The target was a YolD-like family protein from Bacillus.

Target sequence: MESWEKNFNAWQKSNELIYVEMMKQKKGRTRVYGRLLSFDMNEGYVQIYNDDEKSVHKLSFGEIDHISSTKH

Starting antibody Fv, with heavy (HC) and light (LC) chains each numbered sequentially: VH: QVQLQESGPGLVKPSETLSLTCTVSGGSIGDDYYLWGWIRQPPGKGLEWIGSINSRGKTFYNPSLKSRVTISVDTSKNQFSLKMNSMTAADTAVYYCARLVIFGPPTDESYLRAMLDYWGQGTLVTVSS VL: QSALTQPPSVSGAPGQRVAISCTGSSANINEDNSVHWYQQLPRTAPKLLIYGNNVRMSGVPDRFSGSQSGTSASLVITGLQPEDEADYFCQSQDRSTAAVVFGTGTKVTVL

Predicted complex (target, then binder):
Amino acid sequence: MESWEKNFNAWQKSNELIYVEMMKQKKGRTRVYGRLLSFDMNEGYVQIYNDDEKSVHKLSFGEIDHISSTKH
Amino acid sequence: QVQLQESGPGLVKPSETLSLTCTVSGGSIGDDYYLWGWIRQPPGKGLEWIGSINSRGKTFYNPSLKSRVTISVDTSKNQFSLKMNSMTAADTAVYYCARLVIFGPPTDESYLRAMLDYWGQGTLVTVSS
Amino acid sequence: QSALTQPPSVSGAPGQRVAISCTGSSANINEDNSVHWYQQLPRTAPKLLIYGNNVRMSGVPDRFSGSQSGTSASLVITGLQPEDEADYFCQSQDRSTAAVVFGTGTKVTVL
């Protein structure tokens, strides 16, 4: 919880590339890549800008299996 | 792919009102993380932001133009529009519509990082007597 | 003052490095906003090149780079190519009004 918010603040400030692995009921996971535009710890979501697609992905925390920087 | 296209008259008489419409295709105006903006560029000169609007109709205007500009949105037609009153020769320019991506929640601080990721091709508006 | 200041022109031979400055007041460039860069080829609409000070859009060659420090930002083109000949604009937002502010524009000429 505290580490998530600390990471989100850092990633939003740095514009570093992150990925989100989505929870799926079927086989495989879907990864969404992008830059962290915004997040809301109370409403429980992130918004990711993907510059390849020029698209914004609004993802609820309940849909997320894993979220991390591509650095590491 | 999202596309933006300006439409409206290319010639406006002095003192008359300019009216332009931007039609958005391949995407929805209704999303809450975009603004929709108008920018102009006099021939051979730089870019000037006129104003922006969100999907709920909240407007943001260049303070120097605010008194004669109205921007509106029609989400059912996936369009947004510009009206600019009291046109003069100094208003002759290419007019662009564009999409702005909002970084962060819509707050004063969040709007400080908005960037224009889609532009229309522009339409020349000449103000001539 | 509502414009960011850029040099009117810069030039270089193919393969050389050019840099374009973008300066403003502390209201126009600061830690709370970001500087974005647009390329405008002749008779075309501007195209987003770099956002968030230093993030290249997909498809932009790595010879383009951006940075920001204090009240200034910079766009650097290394290995200058003929197709880089264009106008370049920086853009930020005023801290007090949230108004979108463009730079005065820089013409890059490839000799």

All structures and binding outcomes here were predicted by computation, not measured.

Round 1 combined HC Y34F + LC M57R. The CDR-H1 tyrosine had rested on target V56, and the CDR-L2 methionine on target D51 and K54. For this variant, expected binding was far weaker than for the starting design, which remained the incumbent. No reliable pose emerged, so there were no contacts to explain the loss.

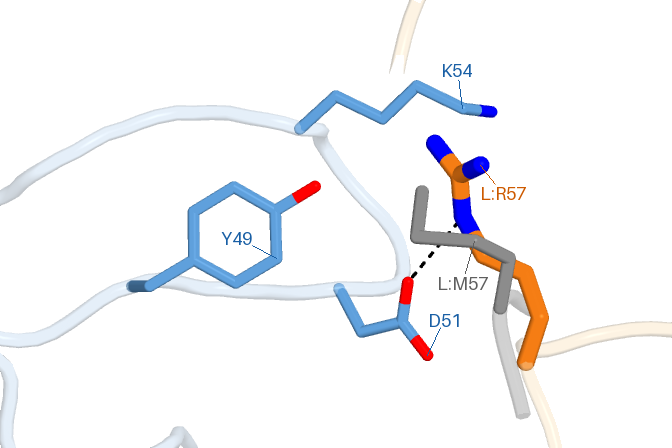
LC M57R beside target Y49, D51 and K54, with the old side chain gray, the new one orange and the target blue. The close-ups each come from a single predicted structure, whose polar contacts are dashed; some don't hold up in repeat predictions, and the text doesn't count them.

Round 2 tried HC Y33F + LC Y51I. The HC tyrosine had touched target Q47 and V56, while the LC framework tyrosine lay against target R35 and Y49. With these mutations, the complex was predicted to weaken. HC F33 kept both partners, but LC I51 only grazed target N15 and R35, and nearby CDR-L2 contacts fell away. Isoleucine probably could not replace the ring's broad face.

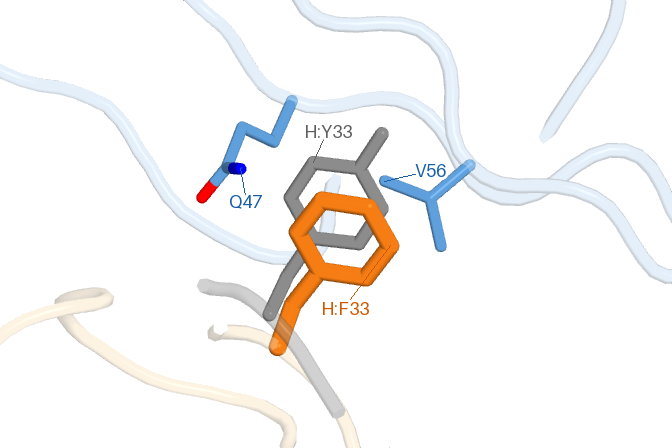
HC Y33F with target Q47 and V56.

Round 3 made HC Y33T+F103Y, changing the tyrosine on target Q47 and V56 and a CDR-H3 phenylalanine on target L37. Predicted binding moved upward, and this became the incumbent. HC T33 made little contact, but HC V101 reached target V56, and HC Y103 held target L37 while hydrogen-bonding to target N15. The added hydroxyl plausibly helped, though neither mutation was isolated here.

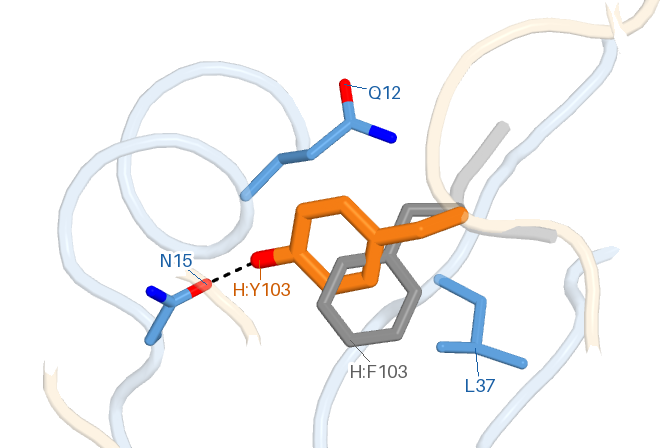
HC F103Y with target Q12, N15 and L37.

Round 4 introduced HC M115F at a CDR-H3 methionine lying on target Y49. This variant was expected to bind more strongly than the incumbent, and replaced it. The phenylalanine spanned target L37 and Y49, while HC V101 shifted from target V56 to L37 and HC T33 settled against target V56 and K58. A rigid ring probably covered this hydrophobic patch better than a flexible chain.

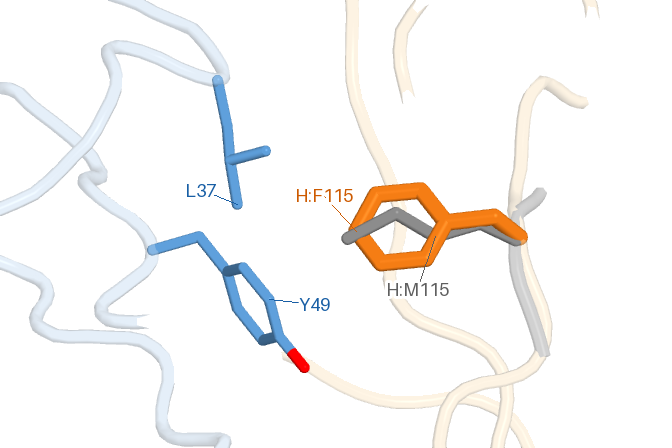
HC M115F with target L37 and Y49.

Round 5 was the reversion HC T33Y, where threonine had contacted target V56 and K58. The modelled complex held about as before, so the incumbent stayed. Tyrosine touched the same residues, and HC D32 gained a salt bridge to target K58 while HC V101 left target L37, perhaps an even trade.

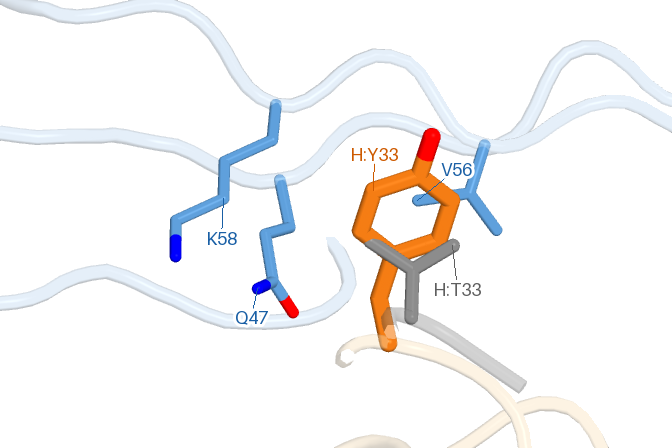
HC T33Y with target Q47, V56 and K58.

Round 6 tested HC T33Y+P106N, replacing that same threonine and a CDR-H3 proline resting on target F39 and D40. Predicted binding stayed roughly level, and the pair was not kept. The contact changes of round 5 recurred, and HC N106 found no lasting partner, suggesting that the proline's packing was dispensable.

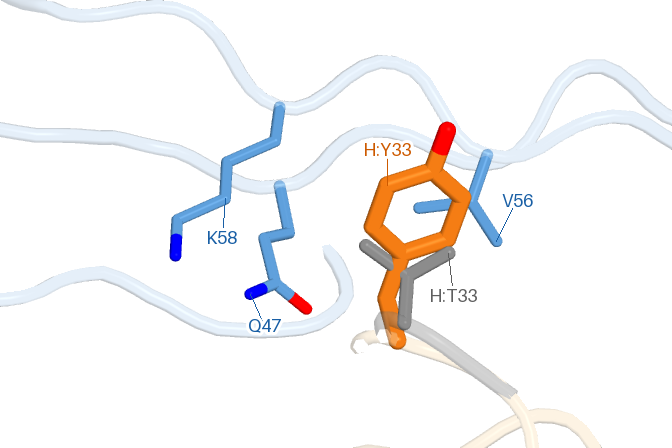
HC T33Y beside target Q47, V56 and K58.

Round 7 combined HC F115W+D117I+Y118W + LC M57S. HC F115 had covered target L37 and Y49, HC D117 had hydrogen-bonded to target Y49 and K54, HC Y118 had touched target K54, and LC M57 had met target Y49, D51 and K54. Expected binding was far weaker than the incumbent's. Both tryptophans kept their partners, but isoleucine lost the aspartate's hydrogen bonds, and serine exchanged packing for hydrogen bonds to target D51 and K54. Either loss could have been costly.

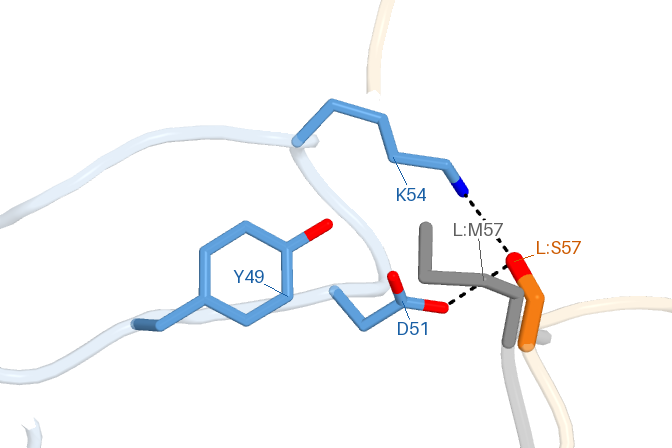
LC M57S with target Y49, D51 and K54.

Round 8 brought HC T33K+D117Y + LC E31Y+S58Y. The HC threonine had touched target V56 and K58, and the aspartate target Y49 and K54. LC E31 had brushed target K13, and LC S58 had hydrogen-bonded to target D52. Together, the mutations greatly weakened the modelled complex. All four new side chains packed against the target, but the aspartate's and serine's hydrogen bonds were gone, and bulk apparently did not compensate.

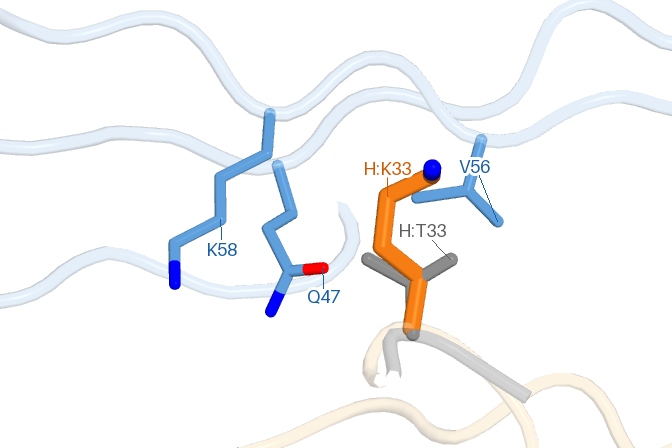
HC T33K with target Q47, V56 and K58.

Round 9 made HC R99Y at the base of CDR-H3, where arginine had hydrogen-bonded to the backbone of target K54. Predicted binding went sharply downward. Tyrosine scarcely reached that lysine, and HC Y118 lost contact with it. A new salt bridge from HC D117 to target K54 did not make up the difference, suggesting that arginine's long reach to the backbone mattered.

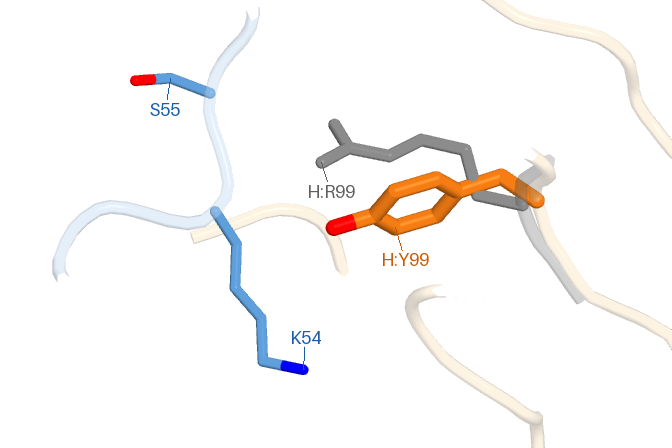
HC R99Y with target K54 and S55.

Round 10 tried HC T33Y+G104A+P106N + LC G52E. Besides the threonine on target V56 and K58 and the proline on target F39 and D40, this changed two glycines with backbone hydrogen bonds, HC G104 to target L37 and LC G52 to target N15. The variant was expected to bind more strongly and became the incumbent.

HC A104 now made its backbone bond to target S38, LC E52 kept the glycine's bond, and HC N106 had no steady partner. HC I102 gained a backbone bond to target Q47, HC D32 paired with target K58, and HC V101 moved from target L37 to V56. Since the other two mutations had been neutral in round 6, the gain probably required one or both glycine replacements, perhaps through a reseating of CDR-H3.

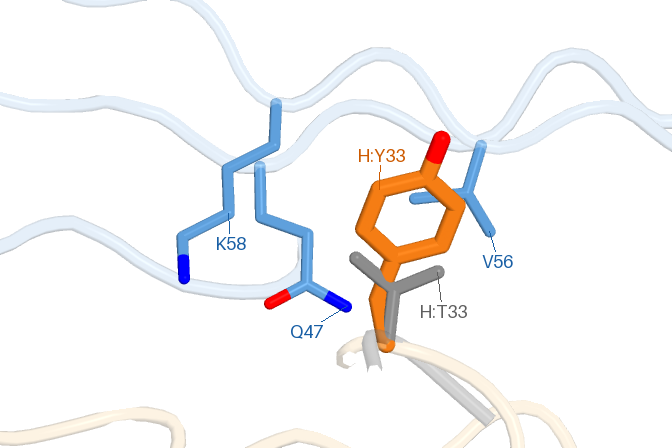
HC T33Y near target Q47, V56 and K58.

Round 11 combined HC V101S+P105D + LC Y51F+M57S. The valine had touched target Y49 and V56, and the proline's backbone had bonded to target Q12. LC Y51 had lain on target R35 and Y49 and hydrogen-bonded to target D51, beside LC M57 on target Y49, D51 and K54. With this set, the complex was predicted to weaken severely. No dependable pose remained, so lost packing around target Y49 was only a guess at the cause.

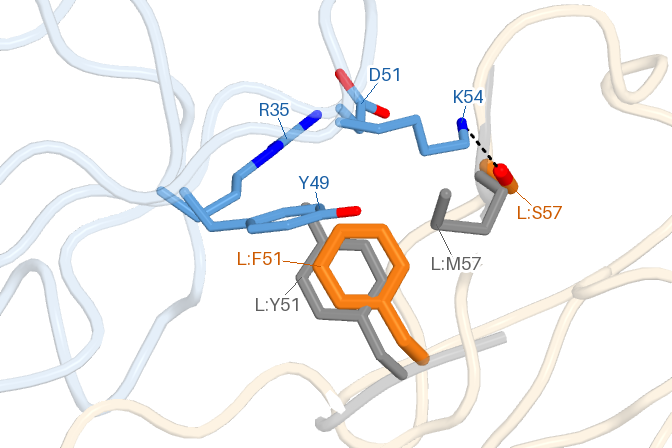
LC Y51F+M57S with target R35, Y49, D51 and K54.

Round 12 introduced HC Y34K + LC N54K. The tyrosine had packed against target V56 and bonded to its backbone, and the asparagine had hydrogen-bonded to target N15. The predicted direction for binding was downward. HC K34 made no stable contact, LC K54 only skimmed target K13, S14 and N15, and bonds to target S38, K58 and N15 were lost. Flexible lysines seemed poor substitutes for these directed contacts.

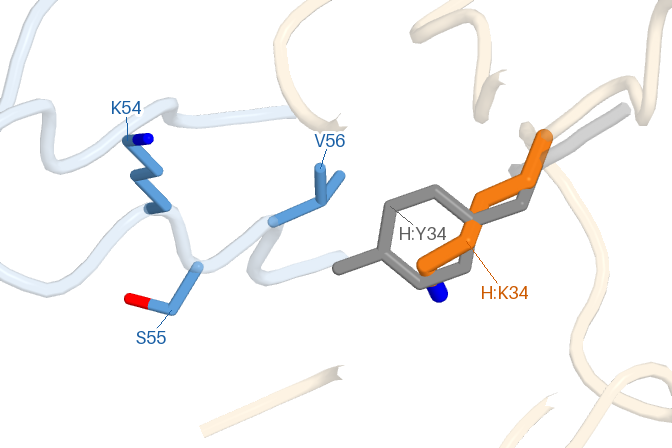
HC Y34K with target K54, S55 and V56.

Round 13 tested LC M57R alone, at the methionine nestled among target Y49, D51 and K54. Binding was expected to be far weaker than the incumbent's. The variant could not be placed with confidence, so contacts offered no explanation. A charged group next to target K54 may have been hard to accommodate, even with an aspartate nearby.

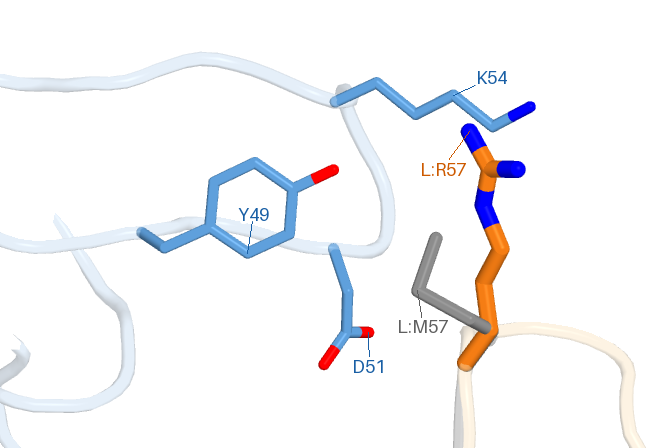
LC M57R, laid onto the earlier design's pose, with target Y49, D51 and K54.

Round 14 isolated HC D117Y. The aspartate had packed against and hydrogen-bonded to target Y49, with a backbone bond to target K54. Owing to this mutation, the modelled complex weakened greatly. Tyrosine merely leaned on target K54, and backbone bonds to target Q12, S38 and D51 also disappeared. The small aspartate probably helped hold the surrounding loops in register.

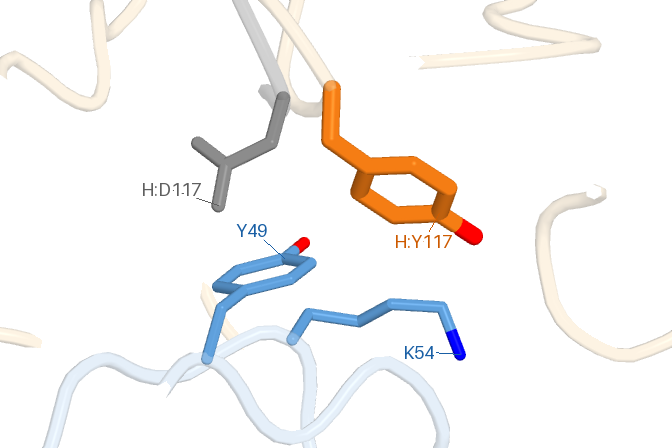
HC D117Y with target Y49 and K54.

Round 15 made HC Y33T+Y34F. Both tyrosines had touched target V56, the second bonding to its backbone and the first also reaching target K58. Predicted binding showed no clear movement, and the incumbent stood. Packing survived, while that hydrogen bond and the HC D32 salt bridge vanished, so neither appeared essential.

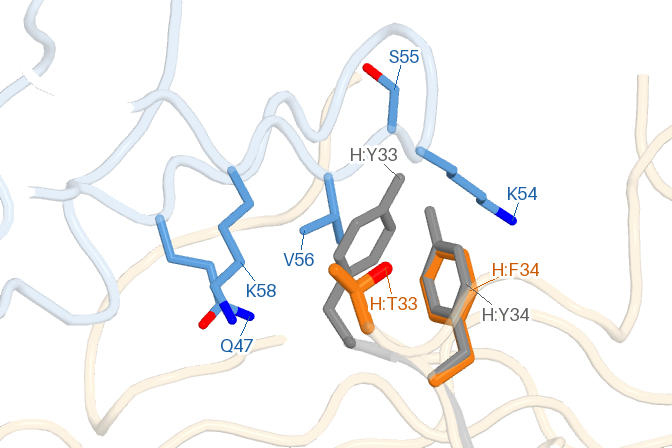
HC Y33T+Y34F with target Q47, K54, S55, V56 and K58.

Round 16 combined HC Y103F+D117E+Y118F + LC Y51H. HC Y103 had rested on target L37, HC D117 had bonded to target Y49 and K54, HC Y118 had touched target K54, and LC Y51 had engaged target R35, Y49 and D51. For this variant, expected binding was far below the incumbent's. Without a trustworthy pose the cause stayed unresolved, though even conservative changes might have upset the hydrogen-bond geometry around target Y49.

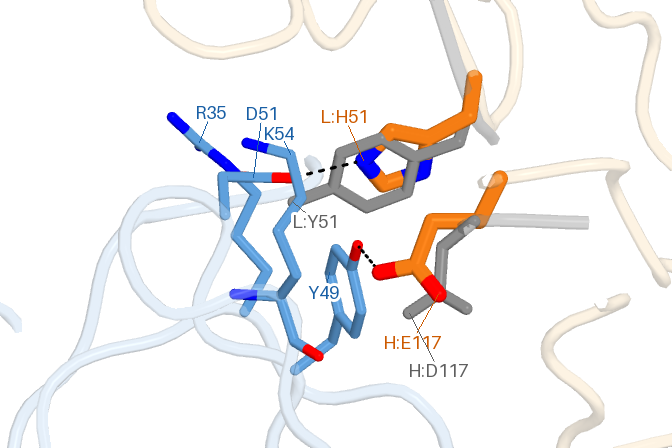
HC D117E + LC Y51H with target R35, Y49, D51 and K54.

The best design was that of round 10, predicted to bind far better than the start. It carried HC F103Y+G104A+P106N+M115F + LC G52E, with HC position 33 back at tyrosine.

Final sequence: VH: QVQLQESGPGLVKPSETLSLTCTVSGGSIGDDYYLWGWIRQPPGKGLEWIGSINSRGKTFYNPSLKSRVTISVDTSKNQFSLKMNSMTAADTAVYYCARLVIYAPNTDESYLRAFLDYWGQGTLVTVSS VL: QSALTQPPSVSGAPGQRVAISCTGSSANINEDNSVHWYQQLPRTAPKLLIYENNVRMSGVPDRFSGSQSGTSASLVITGLQPEDEADYFCQSQDRSTAAVVFGTGTKVTVL

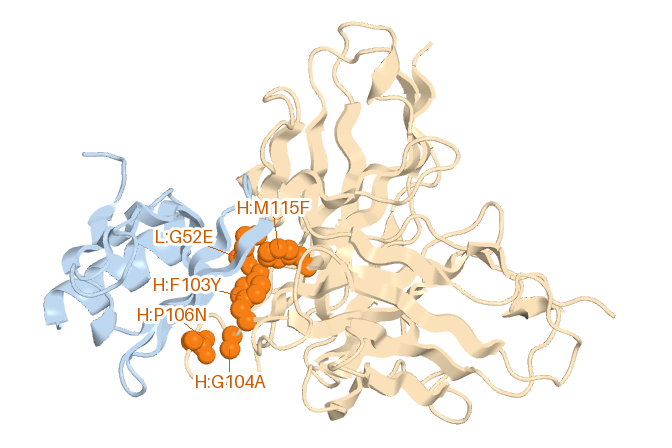
The final complex, with the target pale blue, the binder pale orange and side chains differing from the start as orange spheres.

The predictions favored a binder that covered target L37 and Y49 with hydrophobic side chains while keeping precise hydrogen bonds to target Y49 and K54. Single mutations gave the firmest evidence: phenylalanine over methionine at HC 115, a compact aspartate at HC 117, a long arginine donor at HC 99, and uncharged methionine at LC 57. Support for tyrosines at HC 103 and LC 51, and for HC A104 and LC E52, came only from combinations.

The patch around target V56 was more forgiving in the models, accepting tyrosine or threonine at HC 33 and tyrosine or phenylalanine at HC 34. The predictions argued against trading the polar anchors at HC 99 and 117 for bulky rings, placing arginine at LC 57, or introducing lysines together at HC 34 and LC 54.